A protein surface that mixes oily side chains with charged ones sets a binder an awkward chemical problem. Covering the oily parts frees them from water, but covering a charge is costly unless something takes the water's place. The site here, on an RCK N-terminal domain-containing protein from Chloroflexota, is such a mixture: a largely helical face where phenylalanines, leucines and isoleucines lie among acids and lysines.

The target sequence: MEISIIGTSQITDFVINKIINHSEKIRVYSEERDYNFENKNKSKKNLEIILMKNIEDKIQEIAKSSEIIFLLNQSDSFNLFCYEKILADEENKKIIVLINDTEIYSIFKNKNIPVITPTEINEQDFSYLVKG

The starting design, a 71-residue minibinder: MTKKEKLKIAKKKREKYFERLQKLLKKAREQSRKGSNPKDREKFRKQMKELEKAFKKFKKKLKAYLKLQKQ

This is the structural model for those sequences.
Amino acid sequence: MEISIIGTSQITDFVINKIINHSEKIRVYSEERDYNFENKNKSKKNLEIILMKNIEDKIQEIAKSSEIIFLLNQSDSFNLFCYEKILADEENKKIIVLINDTEIYSIFKNKNIPVITPTEINEQDFSYLVKG
Amino acid sequence: MTKKEKLKIAKKKREKYFERLQKLLKKAREQSRKGSNPKDREKFRKQMKELEKAFKKFKKKLKAYLKLQKQ
């Protein structure tokens, strides 16, 4: 299973650790270089870090390259924008959206949007997405 | 004005700005379905800027409602 991750936010390492043993390839896309993130993850052979500007322009192509996409940027509005762009192309795409603001997260969770938030991330194991 | 009346007004404002945010998200999805060409890049940047502005306004109204609710 090939998986795309957008952004190196505070929970990106947690997500990687939950899914890496169930993935053939993980591609992490970032607009800025994050040496600490790179150093922590350099030993993971099935993980690739890709630096790319203007990710929003390429988000549909990125989503097509994988079976699951995680939108984990620090900007909640950017994550939601990318979510809408992906769904415009692939209505049934498996997408997970980070909402960093817990109060806003609660609003979108009640609308059945596939959202996660840092304060509740430990309850997530993502096995329903990566198995099979 | 009573606390109950203030809460009703703040809740309506929260809902109004949430609806505006949802309309912009729906618009972004519909316009993305029309396909991409070089001229659409500036249009998407404008949409992203409008979305960020709407998101900040909604967040402000939500926080105001929650603060009043806790009093």

Nothing here was measured at the bench; every structure and every effect on binding comes from a computer prediction.

The binder lays two helices against the site. Each mutant is built from, and compared with, the working design, meaning the best one so far.

We begin with R29K, in the binder's first helix. R29 lies against the target's E84, L87 and A88 and forms a salt bridge with E84. The replacement is predicted to weaken binding sharply, and it is set aside. The mutant cannot be placed on the target with confidence, so its contacts are unknown. Lysine keeps the positive charge, which suggests that arginine's longer reach or its flat, hydrogen-bonding guanidinium group matters here.

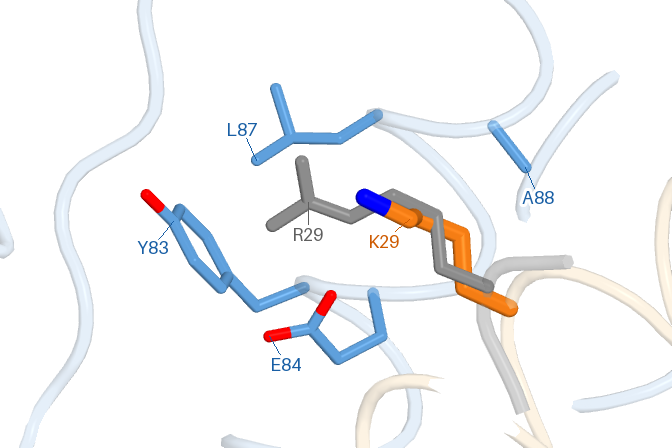
R29K laid onto the earlier design's pose near target Y83, E84, L87 and A88, with the old side chain gray, the new one orange and target residues blue. The close-ups each come from a single predicted structure, whose polar contacts are dashed; only those that persist from model to model count as bonds in the text.

Next comes R41H, in the second helix, where R41 rests on the target's D57 and pairs with its charge. This is predicted to improve binding, and the mutant becomes the working design. H41 touches D57 and hydrogen-bonds to it, while the binder's R45 takes over the salt bridge and its M48 reaches target E56. The compact histidine may leave room for R45, so that both can engage the acid.

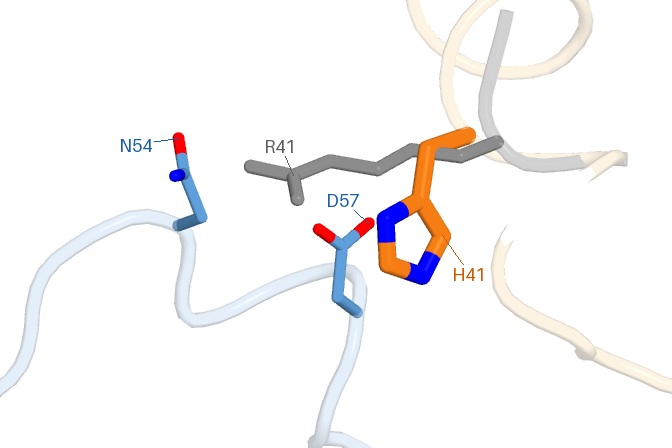
R41H with target N54 and D57.

Q22M and Q47K arrive together, one in each helix. Q22 only grazes the target's K111, and Q47 its F81. Predicted binding is greatly diminished, so neither is kept. M22 settles on target F108, K47 finds no lasting partner, and the binder's L51 leaves target S77. These modest shifts do not explain so large a loss, and either replacement could be responsible.

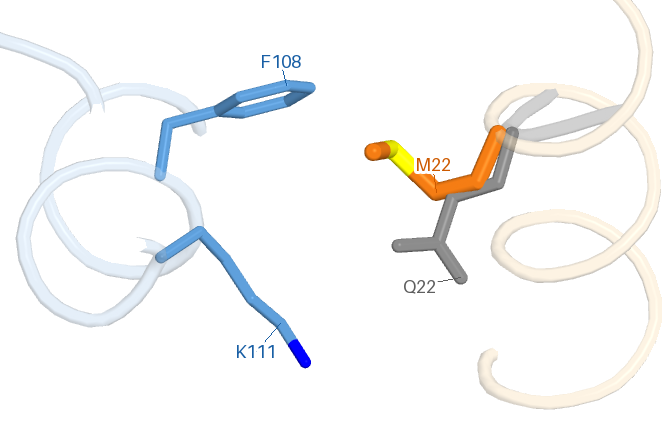
Q22M with target F108 and K111.

Another mutant combines R29Y with L51M. R29 holds its salt bridge to target E84, and L51, in the second helix, sits on target S77 and F81. The pair is predicted to impair binding severely and is dropped. Y29 lies against K85 and A88, with no bridge to E84, and M51 keeps only S77. Other contacts rearrange too, with the binder's L21 and L25 leaving target F108. Losing arginine is a plausible cause, given R29K, but L51M may contribute.

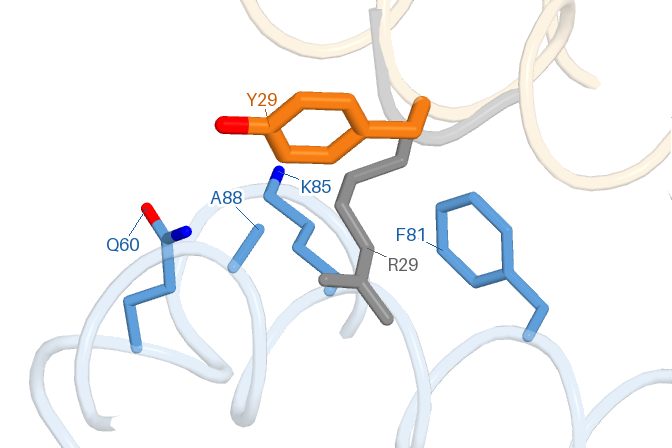
R29Y with target Q60, F81, K85 and A88, the old binder laid onto the new pose.

K49N alters a second-helix lysine that has no regular contact with the target. Predicted binding stays about the same, as does the working design. N49 is equally unengaged. The salt bridge from binder R45 to target D57 disappears, a hint that it is dispensable.

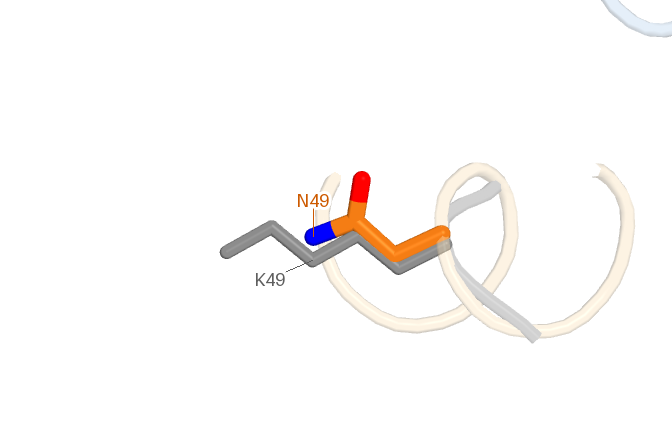
K49N, with no target residue close enough to draw.

F44Y and R45H change neighbors in the second helix: F44 leans on the target's F81, and R45 bridges to its D57. Together they are predicted to make little difference, and neither is adopted. Y44 touches F81 and K85, while H45 merely brushes E56. Again the bridge goes without evident cost, although the tyrosine could be compensating.

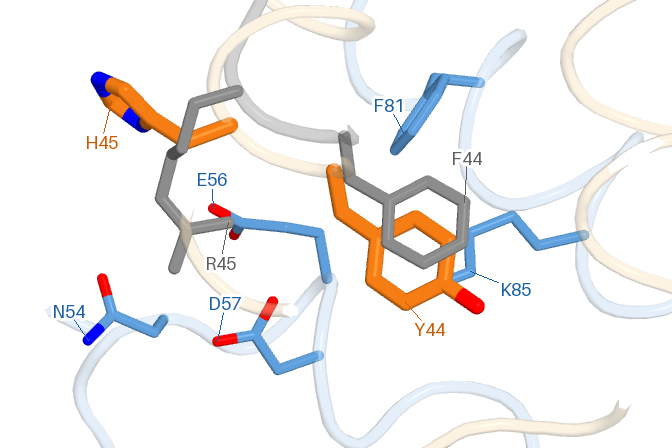
F44Y and R45H with target N54, E56, D57, F81 and K85.

Now K27E is paired with F55Y. K27, in the first helix, has no steady partner, whereas F55, in the second, nestles among the target's D76, S77, L80 and I104. This mutant is predicted to strengthen binding, and both replacements enter the working design. Y55 keeps those neighbors and adds a hydrogen bond to D76, though binder L62 slips off I104. E27 stays clear of the target. Tyrosine seems well suited to a spot where oily residues meet an acid, but the two replacements are not tested apart, so the credit remains shared.

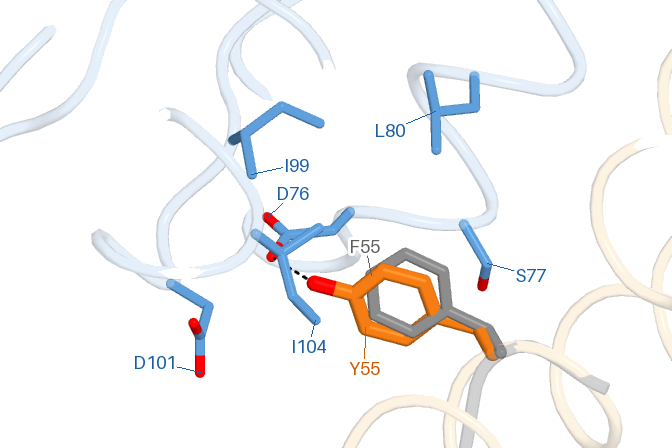
F55Y with target D76, S77, L80, I99, D101 and I104.

F44I swaps a ring for a branched side chain, where F44 now touches the target's F81 and K85. The prediction is essentially unchanged, and F44 stays. I44 contacts E56 and F81, and the binder's S32 and H41 gain hydrogen bonds to target K85 and D57. The position appears to need nonpolar bulk at most, with no special demand for a ring.

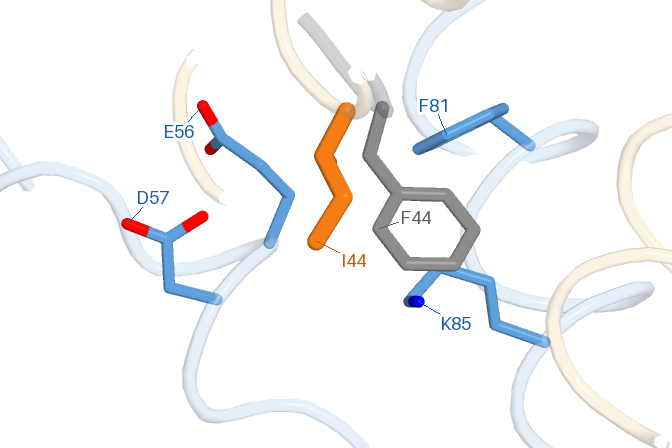
F44I with target E56, D57, F81 and K85.

With Q22E, an acid replaces the glutamine that skims target K111. No real change in binding is predicted, so it is not carried forward. E22 does form a salt bridge with K111, but an exposed ion pair may only repay the cost of shedding water.

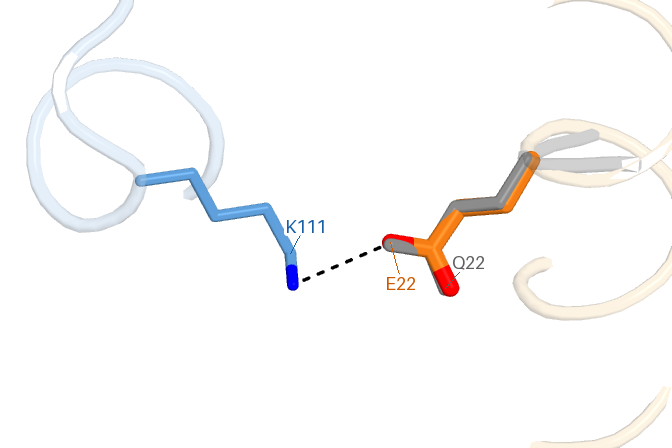
Q22E with target K111.

R33K shortens a first-helix arginine that rests on target A88. It is predicted to leave binding much as it is, and R33 remains. K33 touches A88 too, probably because either side chain's hydrocarbon stem can cover an alanine. The same swap plays out very differently at position 29, where the arginine has an acid partner.

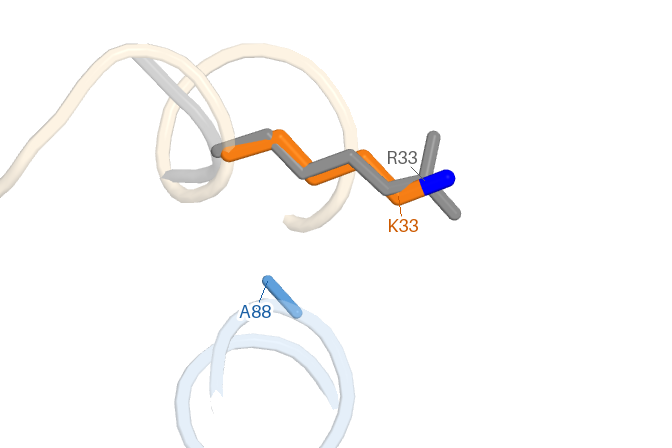
R33K with target A88.

K6R sits early in the first helix, at a lysine that makes no sustained target contact. The expected effect is negligible, and the working design stands. R6 is just as detached, and although binder L62 regains target I104, that brings no evident benefit.

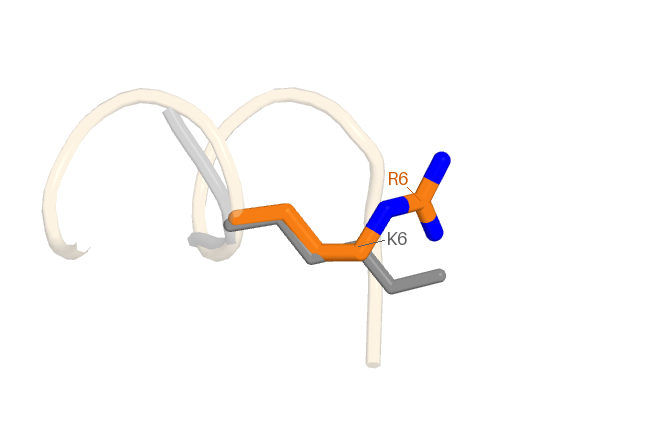
K6R, with no target residue within drawing range.

F44I returns alongside L62V. F44 covers target F81 and K85, and L62, farther along the second helix, lies on E103 and I107. Predicted binding holds level, and neither replacement is taken up. I44 again meets E56 and F81, while V62 touches I104 and I107 and binder K59 loses its contact with I104. A smaller hydrophobic residue seems adequate beside these isoleucines.

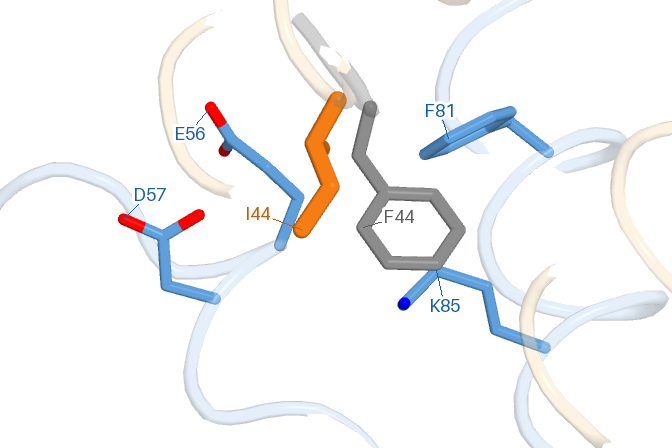
F44I with target E56, D57, F81 and K85.

E52D trims a second-helix glutamate that only just reaches target S77. Binding is predicted to be about as strong as before, so E52 is retained. D52 sits against S77 and hydrogen-bonds to it, perhaps merely replacing a bond that water supplied.

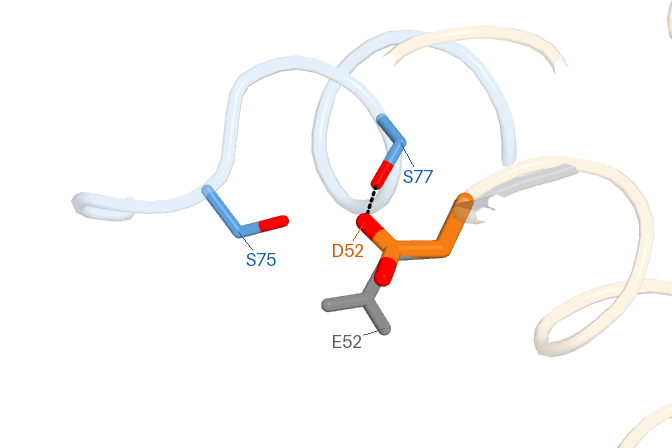
E52D with target S75 and S77.

Y55N puts a small amide in place of the tyrosine that contacts target D76, S77, L80 and I104 and hydrogen-bonds to D76. The replacement is predicted to diminish binding drastically and is discarded. No reliable pose emerges. Asparagine can donate a hydrogen bond, but it probably lacks both the length to reach D76 and the surface to cover L80 and I104.

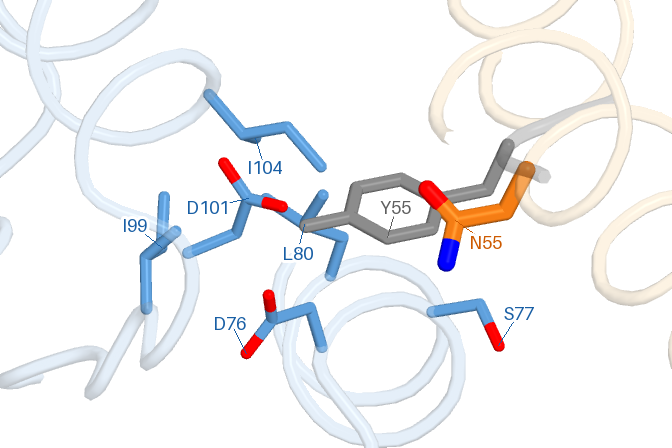
Y55N with target D76, S77, L80, I99, D101 and I104.

L25G removes a whole side chain from the first helix, one that spans the target's L80, E84 and F108. Predicted binding hardly moves, and the working design keeps its leucine. G25 scarcely touches E84, while the binder's F18 picks up F108, L51 shifts from S77 to L80, and L62 meets I104. These neighbors may make up for the loss, surprising as that is with a residue as unfriendly to helices as glycine.

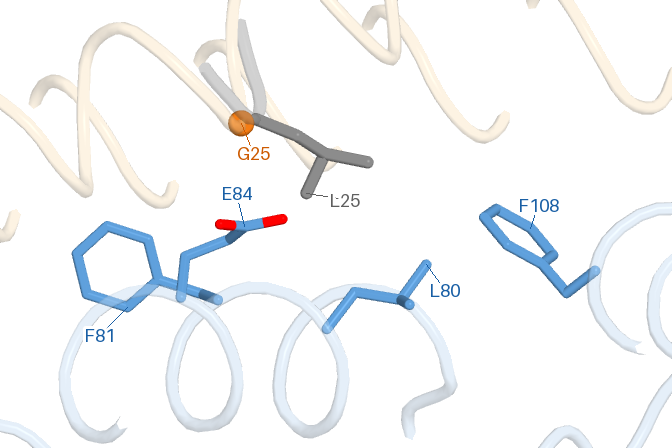
L25G with target L80, F81, E84 and F108.

M48A is then combined with E52D. M48, in the second helix, stretches across target E56, F78 and F81, and E52 grazes S77. The combination is predicted to be roughly neutral and is not kept. A48 retains only F81, and D52 again bonds to S77. Binder Q47 moves onto F81 as F44 leaves it, so that ring is still covered, which may explain the tolerance.

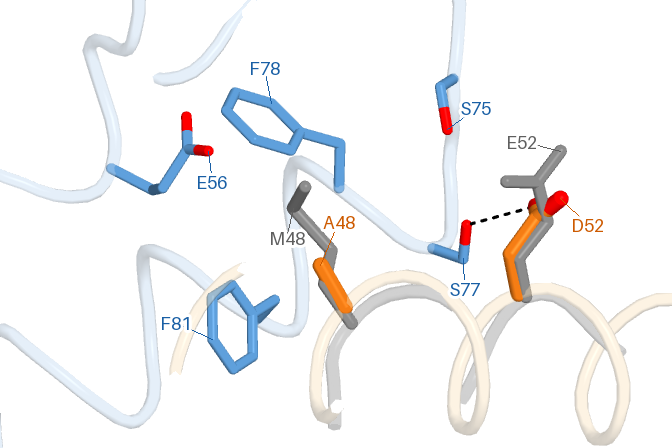
M48A and E52D with target E56, S75, S77, F78 and F81.

In another pairing, R33K joins M48A, changing the arginine on target A88 and the methionine on E56, F78 and F81. Once more the prediction shows no appreciable change, and the working design is left alone. K33 holds A88, and A48 and Q47 touch F81, while binder F44 loses F81 and K85. With either companion, methionine's extra reach appears unnecessary.

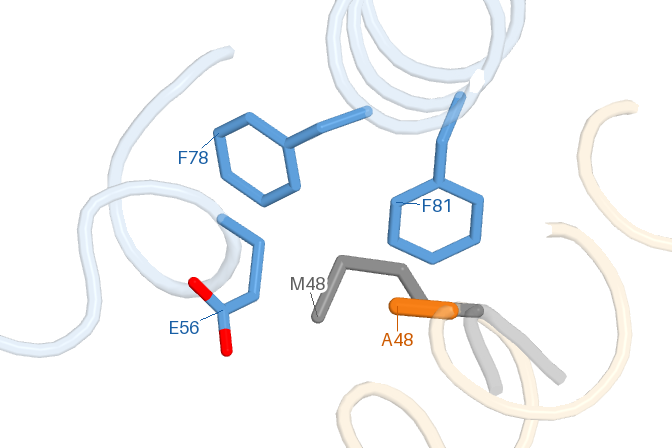
M48A with target E56, F78 and F81.

The best design overall carries K27E, R41H and F55Y. It has a confidently modelled interface and is predicted to bind far better than the starting design.

Its sequence: MTKKEKLKIAKKKREKYFERLQKLLKEAREQSRKGSNPKDHEKFRKQMKELEKAYKKFKKKLKAYLKLQKQ

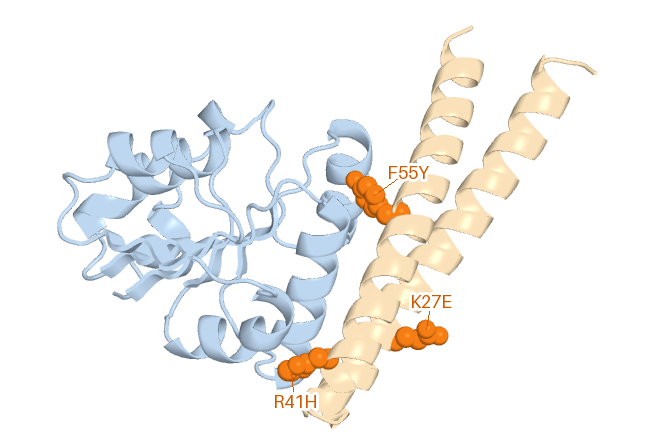
The final complex, with the target pale blue, the binder pale orange and the side chains that differ from the start as orange spheres.

For this target, the predictions favor arginine at binder position 29, paired with the target's E84, and a large aromatic at 55, covering L80 and I104. Tyrosine, which also bonds to D76, is the preferred ring, with the caveat that its gain comes together with K27E. At 41 they favor histidine over arginine beside target D57.

Around these positions, the modelled interface has nonpolar binder residues on the target's F81, I104, I107 and F108, with some freedom of size at binder positions 25, 44, 48 and 62. Binder K59 and K63 pair with target D101, and K63 also with E103, though neither lysine is tested. Extra polar contacts from positions 22 and 52 bring no predicted gain. The predictions argue against lysine at 29, asparagine at 55, and the combinations Q22M with Q47K and R29Y with L51M.